The target is a DUF2187 domain-containing protein from Secundilactobacillus, or possibly one domain of it: MQKFQQGELVRYESAEELQGPVIGKVIQVLQSNVVIEVLNFYFKDRQRVSELNFVITACPTELKSLRVINYGN

The starting binder is a nanobody, numbered sequentially rather than by an antibody scheme: EVQLVESGGGLVQAGGSLRLSCVASGIGASLDAMAWYRQPPGNERDWVATIVQEETLYADSVKGRFTVSRDNAKNTLYLQMNSLEPEDTATYYCWDLLREIWGQGTLVTVSS

The target site comprises strand residues Leu9, Arg11, Val22, Ile23, Lys25, Val38, Leu39, Asn40, Lys64, Val68 and Asn70, with Pro21, Phe41, Tyr42 and Leu66 in loops. Every structure and binding effect here is computed, not measured. Each design mutates the baseline, the best binder so far, beginning with the starting nanobody.

Would Glu55→Pro and Leu57→Lys, both in CDR2, improve a starting binder that has no reliably modelled position on the target? Probably not; the prediction looks worse. The variant finds no dependable position either, so contacts offer no explanation.

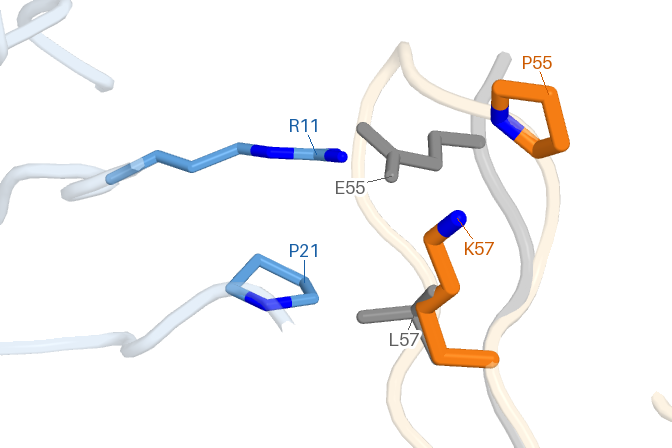
Glu55→Pro and Leu57→Lys are overlaid near target Arg11 and Pro21, with old side chains gray, new ones orange and target residues blue. Each close-up shows one of several predicted models, with close polar atoms joined by dashes; the discussion ignores those that don't recur across predictions.

Do Asp32→Leu in CDR1, Gln53→Leu in CDR2 and Glu100→Gly in CDR3 leave the starting binder's affinity intact? No, predicted affinity drops. Docking remains uncertain, and no single mutation can be blamed.

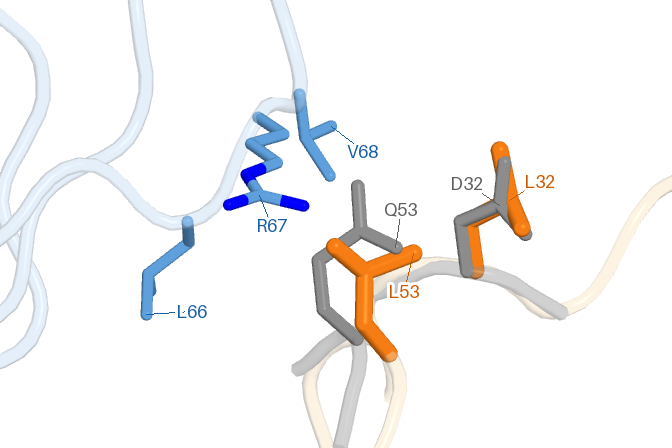
Asp32→Leu and Gln53→Leu are overlaid near target Leu66, Arg67 and Val68.

With Asp32→Leu, Gln53→Arg and Glu55→Ile, would the starting binder be a stronger or a weaker candidate? Far stronger, the prediction suggests, and this becomes the baseline. The binder now settles with Leu32 against target Asn40 and Ile55 against target Leu9, while Arg53 rests on target Leu39 and hydrogen-bonds to its backbone. Trading two acidic side chains for hydrophobic ones plausibly suits this greasy surface, though the three mutations share the credit.

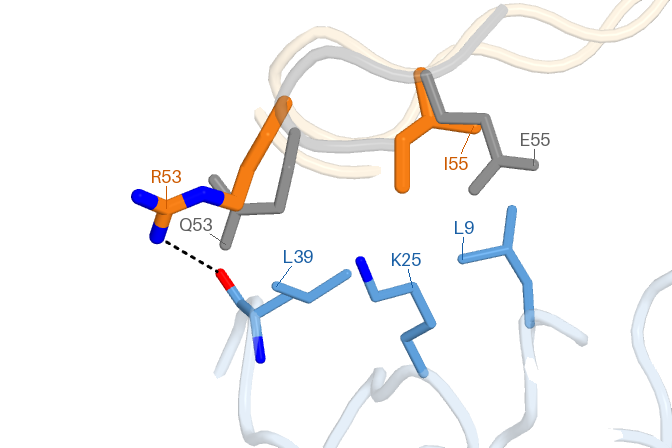
Gln53→Arg and Glu55→Ile are overlaid near target Leu9, Lys25 and Leu39.

Binder Leu57 only grazes target Leu9, so is Leu57→Asn a favourable change? It is predicted to be about neutral, and the baseline stays. Asparagine grazes the same residue, and such a marginal contact seems to care little about polarity.

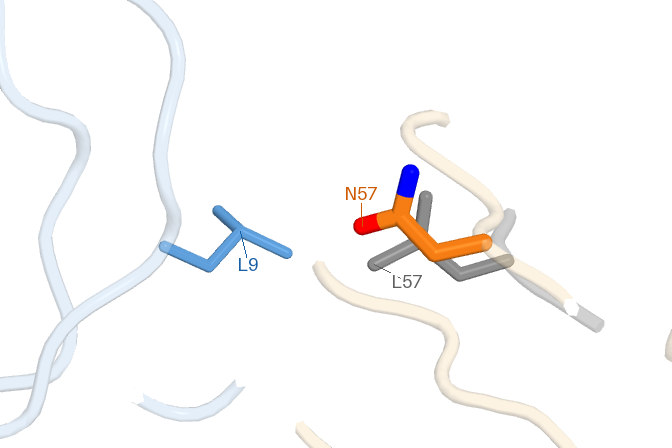
Leu57→Asn is shown with target Leu9.

Hypothetically, would Leu32→Phe, where the binder leans on target Asn40, make binding worse or better? Worse, as modelled. Phenylalanine hardly reaches Asn40, although binder Leu57 draws closer to target Leu9. The flat ring probably fits this spot less snugly than leucine.

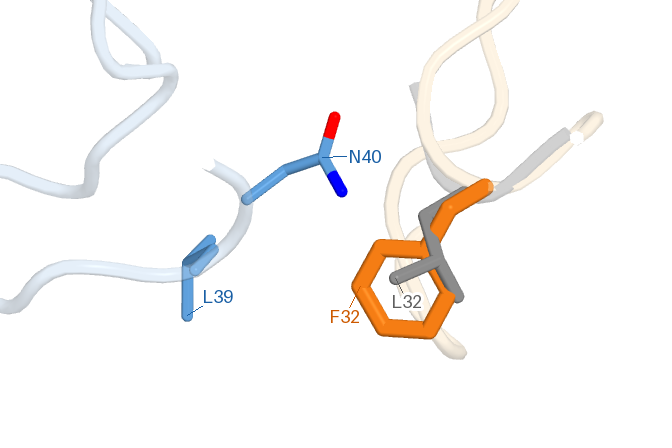
Leu32→Phe is shown with target Leu39 and Asn40.

In the binder's CDR2, Val52 nestles among target Leu9, Ile23 and Leu39, while Trp95 in CDR3 skims target Tyr71. Would Val52→Met with Trp95→Tyr make the binder better? Probably not; it is predicted to be worse. The binder shifts, Met52 swaps target Leu9 for Asn40, and Tyr95 brushes target Lys64. Binder Leu32 and Tyr37 gain hydrogen bonds, but Ala33 loses target Ile23 and Arg53 loses target Leu39. The longer methionine may pry the loop away, though neither mutation is tested alone.

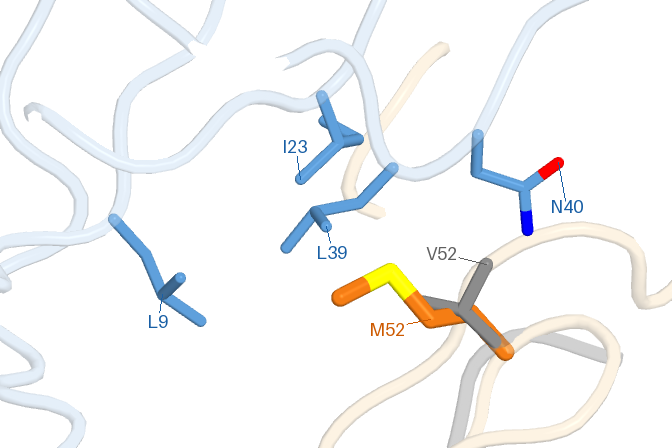
Val52→Met is overlaid near target Leu9, Ile23, Leu39 and Asn40.

Does Ile55→Leu, at the binder's contact with target Leu9, leave affinity intact? No, computed affinity drops. Leucine only skims target Leu9 and Lys25, and binder Leu97 loses its backbone hydrogen bond to target Arg11. Since the two side chains are isomers, isoleucine's branch near the backbone is probably what matters.

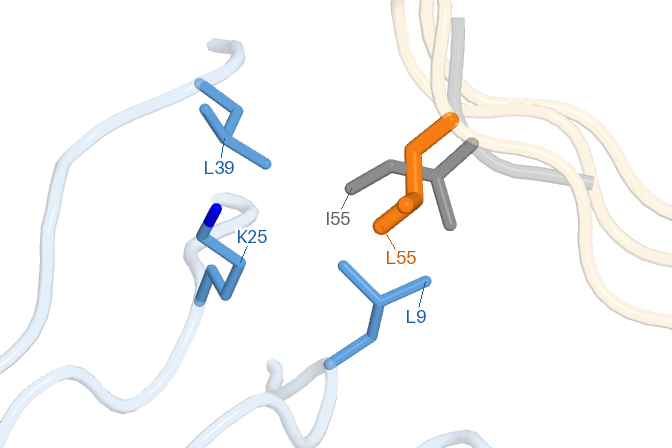
Ile55→Leu is shown with target Leu9, Lys25 and Leu39.

Binder Leu98, in CDR3, lies among target Pro21, Val22, Ile23, Asn40, Phe41 and Tyr42, and its backbone hydrogen-bonds to target Arg11. Would Leu98→Asn, joined by Val52→Met at the contact with target Leu9, Ile23 and Leu39, give a stronger or a weaker candidate? Much weaker, by prediction. The binder no longer docks reliably. Val52→Met appeared earlier without this collapse, which casts suspicion on the polar amide in a largely hydrophobic pocket.

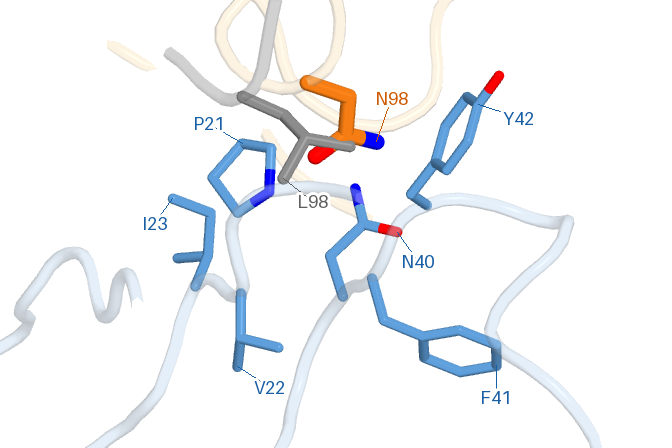
Leu98→Asn is shown with target Pro21, Ile23, Phe41 and Tyr42.

Binder Glu100 lies along target Arg11 and forms a salt bridge with it. Is Glu100→Tyr, paired with Leu98→Gly in the pocket, a favourable change? No, it is predicted to be very unfavourable, and the binding position becomes uncertain. Glycine would leave the pocket empty and tyrosine cannot form the salt bridge; either loss could be responsible.

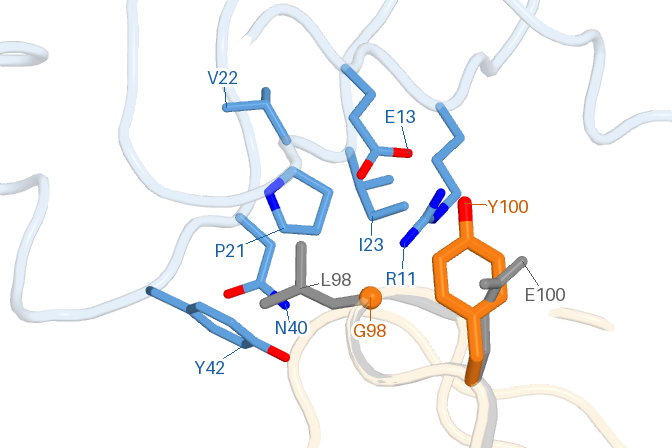
Leu98→Gly and Glu100→Tyr are overlaid near target Arg11, Pro21, Ile23 and Tyr42.

Binder Leu97 contacts target Ile23 and Leu66, and its backbone bonds to target Arg11. Would Leu97→Phe, with Leu98→Tyr in the pocket and Glu100→Asn at the salt bridge, make binding worse or better? Far worse, in the model, with no trustworthy complex. Two rings may crowd spaces that suit leucine just as the charge pair disappears, but these effects cannot be separated.

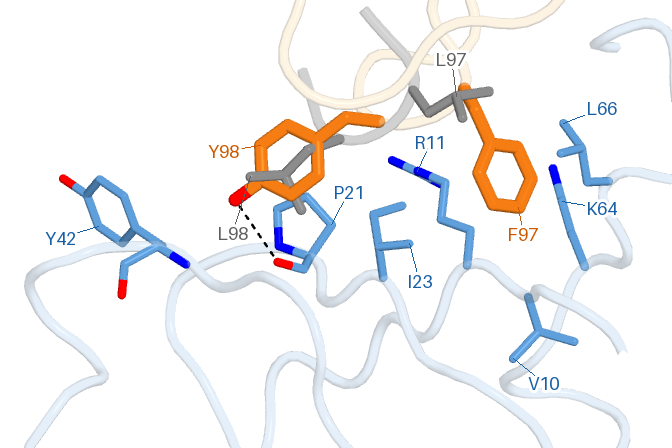
Leu97→Phe and Leu98→Tyr are shown with target Arg11, Ile23, Tyr42 and Leu66.

Binder Ala33, in CDR1, touches target Ile23 and Asn40. Would Ala33→Ser make the binder better? Probably yes; the prediction improves, and this becomes the baseline. Serine keeps the Ile23 contact and hydrogen-bonds to Asn40. Its hydroxyl seems to supply a polar partner while adding very little bulk.

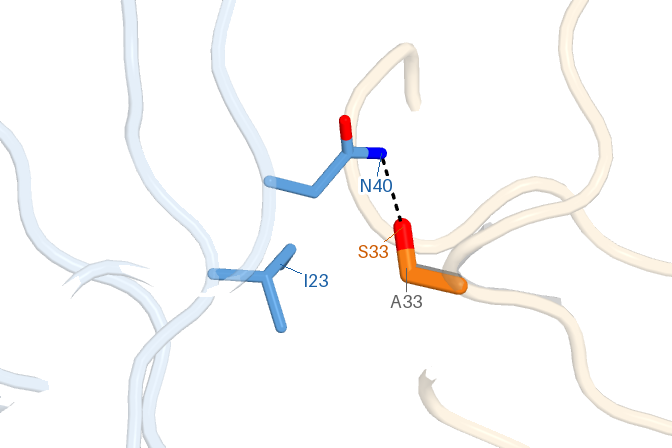
Ala33→Ser is shown with target Ile23 and Asn40.

Binder Arg53 rests on target Leu39 and bonds to its backbone, so does Arg53→Tyr leave affinity intact? No, predicted affinity drops sharply. Tyrosine makes no lasting contact with the target, perhaps because a stiff ring cannot follow arginine's flexible path.

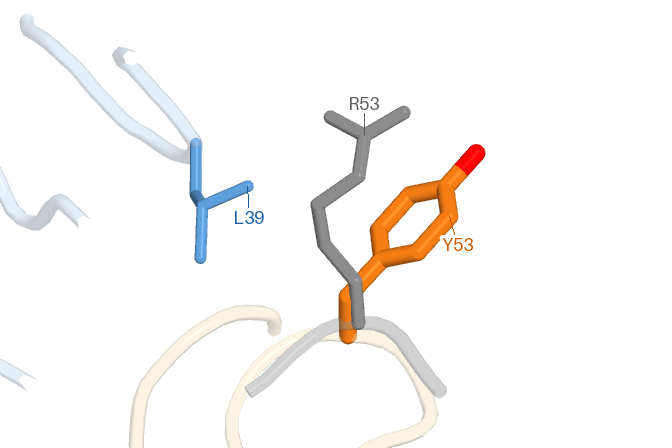
Arg53→Tyr is shown with target Leu39.

Would Arg53→Trp, at that same contact with target Leu39, be a stronger or a weaker candidate? Far weaker, the computation suggests. Tryptophan keeps both the packing and the hydrogen bond, so contacts do not explain the result. Arginine's charge or flexibility, which both rings lack, may be what counts.

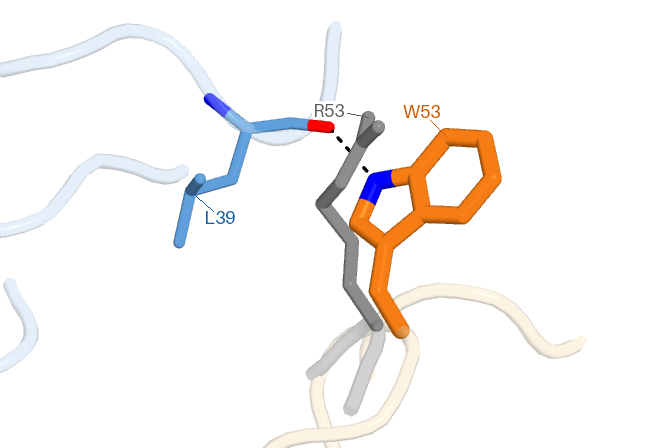
Arg53→Trp is shown with target Leu39.

In this baseline, binder Thr50 brushes target Leu9, binder Leu57 sits against it, and binder Leu98 fills the pocket. Is the combination of Thr50→Ser, Leu57→Tyr and Leu98→Arg favourable? No, it is predicted to be highly unfavourable, and reliable docking is lost. Burying a charge in the pocket, near target Arg11, is the likeliest cause, although the CDR2 mutations may contribute.

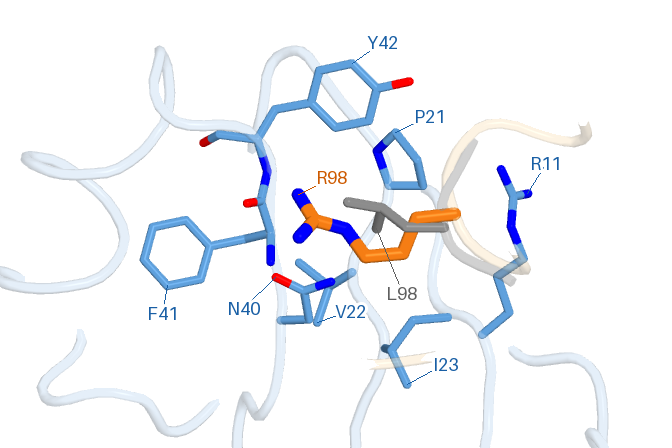
Leu98→Arg is overlaid near target Arg11, Pro21, Ile23 and Tyr42.

Suppose the binder takes Ile55→Tyr beside target Leu9, and Leu97→Tyr beside target Ile23 and Leu66. Would it bind worse or better? Much worse, as predicted. Both tyrosines keep the old contacts. Tyr55 also reaches target Leu39 and hydrogen-bonds to target Lys25, Tyr97 bonds to the backbone of target Leu66, and binder Leu57 meets target Arg67. Binder Arg53 loses its hydrogen bond, hinting that the rings disturb the fit, but the contacts hardly account for so large a decline.

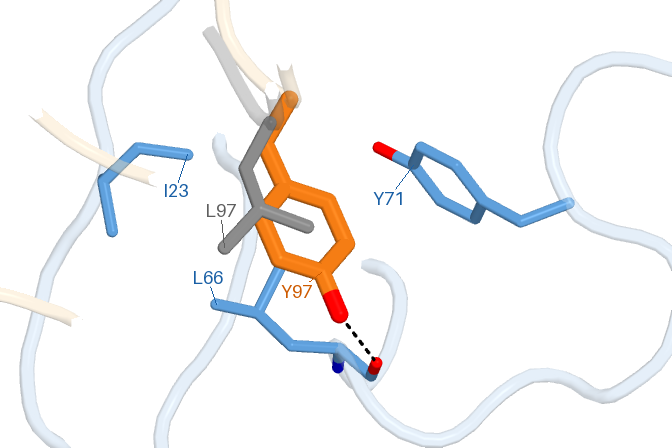
Leu97→Tyr is shown with target Ile23, Leu66 and Tyr71.

Would Leu98→Met, in the pocket running from target Pro21 to Tyr42, make the binder better? Probably not; the prediction looks far worse. Methionine retains most contacts but misses target Val22. Binder Arg99 also leaves target Tyr42, although binder Glu100 gains a salt bridge to target Lys64. Hydrophobicity alone seems insufficient here, and the pocket probably prefers leucine's branched shape.

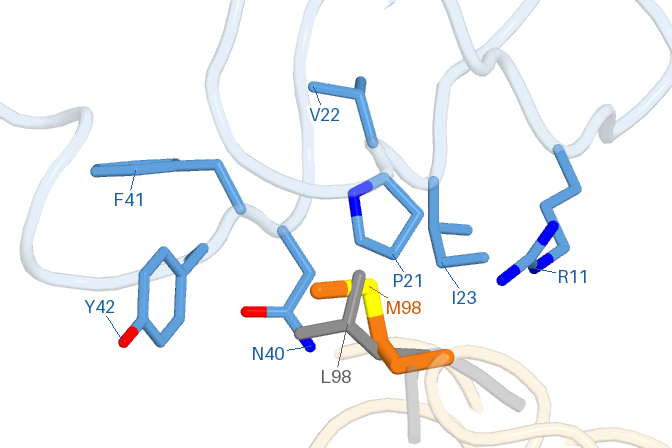
Leu98→Met is shown with target Pro21, Val22, Ile23 and Tyr42.

Binder Leu57 lies against target Leu9, and binder Arg99, in CDR3, against target Tyr42. Do Leu57→Gly and Arg99→Lys leave affinity intact? Predicted affinity actually increases, and this becomes the baseline. Lysine keeps the Tyr42 contact, while glycine just grazes target Val68. The binder shifts, bringing its framework Trp47 and CDR2 Thr50 onto target Val68, and its Ile55 onto target Asn70. Removing the side chain at 57 may allow this reseating, but neither mutation is isolated.

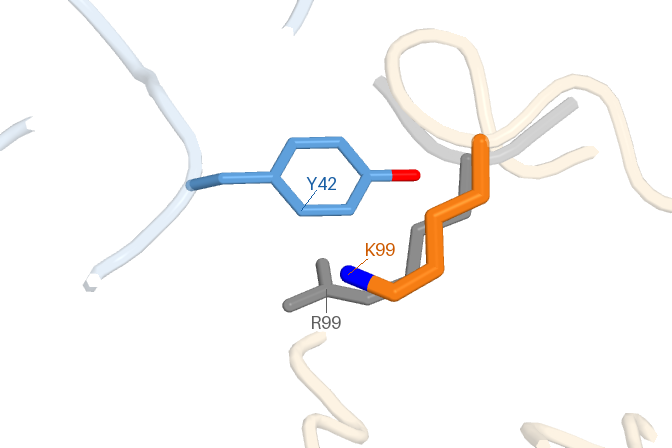
Arg99→Lys is shown with target Tyr42.

That design is the best overall, with a confidently modelled interface and a far better prediction than the start. It carries Asp32→Leu, Ala33→Ser, Gln53→Arg, Glu55→Ile, Leu57→Gly and Arg99→Lys: EVQLVESGGGLVQAGGSLRLSCVASGIGASLLSMAWYRQPPGNERDWVATIVREITGYADSVKGRFTVSRDNAKNTLYLQMNSLEPEDTATYYCWDLLKEIWGQGTLVTVSS

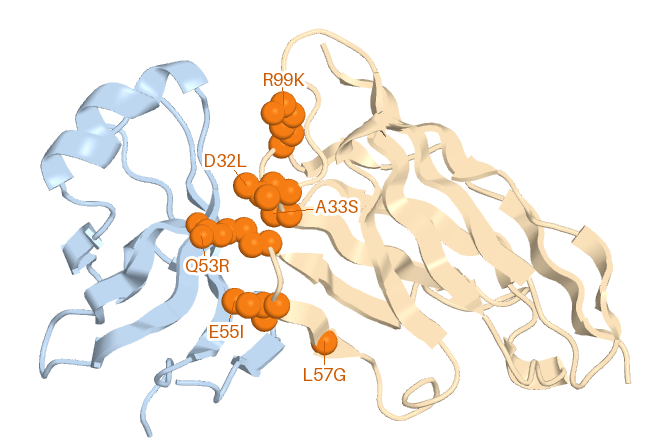
The final complex has the target in pale blue, the binder in pale orange and the side chains that differ from the start as orange spheres.

The predictions favor a binder that covers this target's hydrophobic face with aliphatic side chains of the right shape. Binder Leu98 fills the pocket formed by target Pro21, Val22, Ile23, Asn40, Phe41 and Tyr42, while binder Leu97 covers target Ile23 and Leu66. Both leucines bond through their backbones to target Arg11, and acidic binder Glu100 pairs with target Arg11 and Lys64. Binder Val52 and Ile55 cover target Leu9, and binder Trp47 and Thr50 meet target Val68.

Around this core, the predictions favor leucine at binder position 32 and a small hydrogen-bonding serine at 33 for target Asn40. They prefer arginine at 53 against target Leu39, even though its hydrogen bond is absent from the final model. Binder position 57 needs no large side chain, and lysine serves at 99 against target Tyr42.

They argue against replacing binder Leu98, against aromatic rings at 32 and 53, and against even leucine at 55. On evidence from combined mutations only, they also disfavor rings at 55 and 97, methionine at 52 and losing the acid at 100. Extra contacts do not guarantee a better prediction on this target.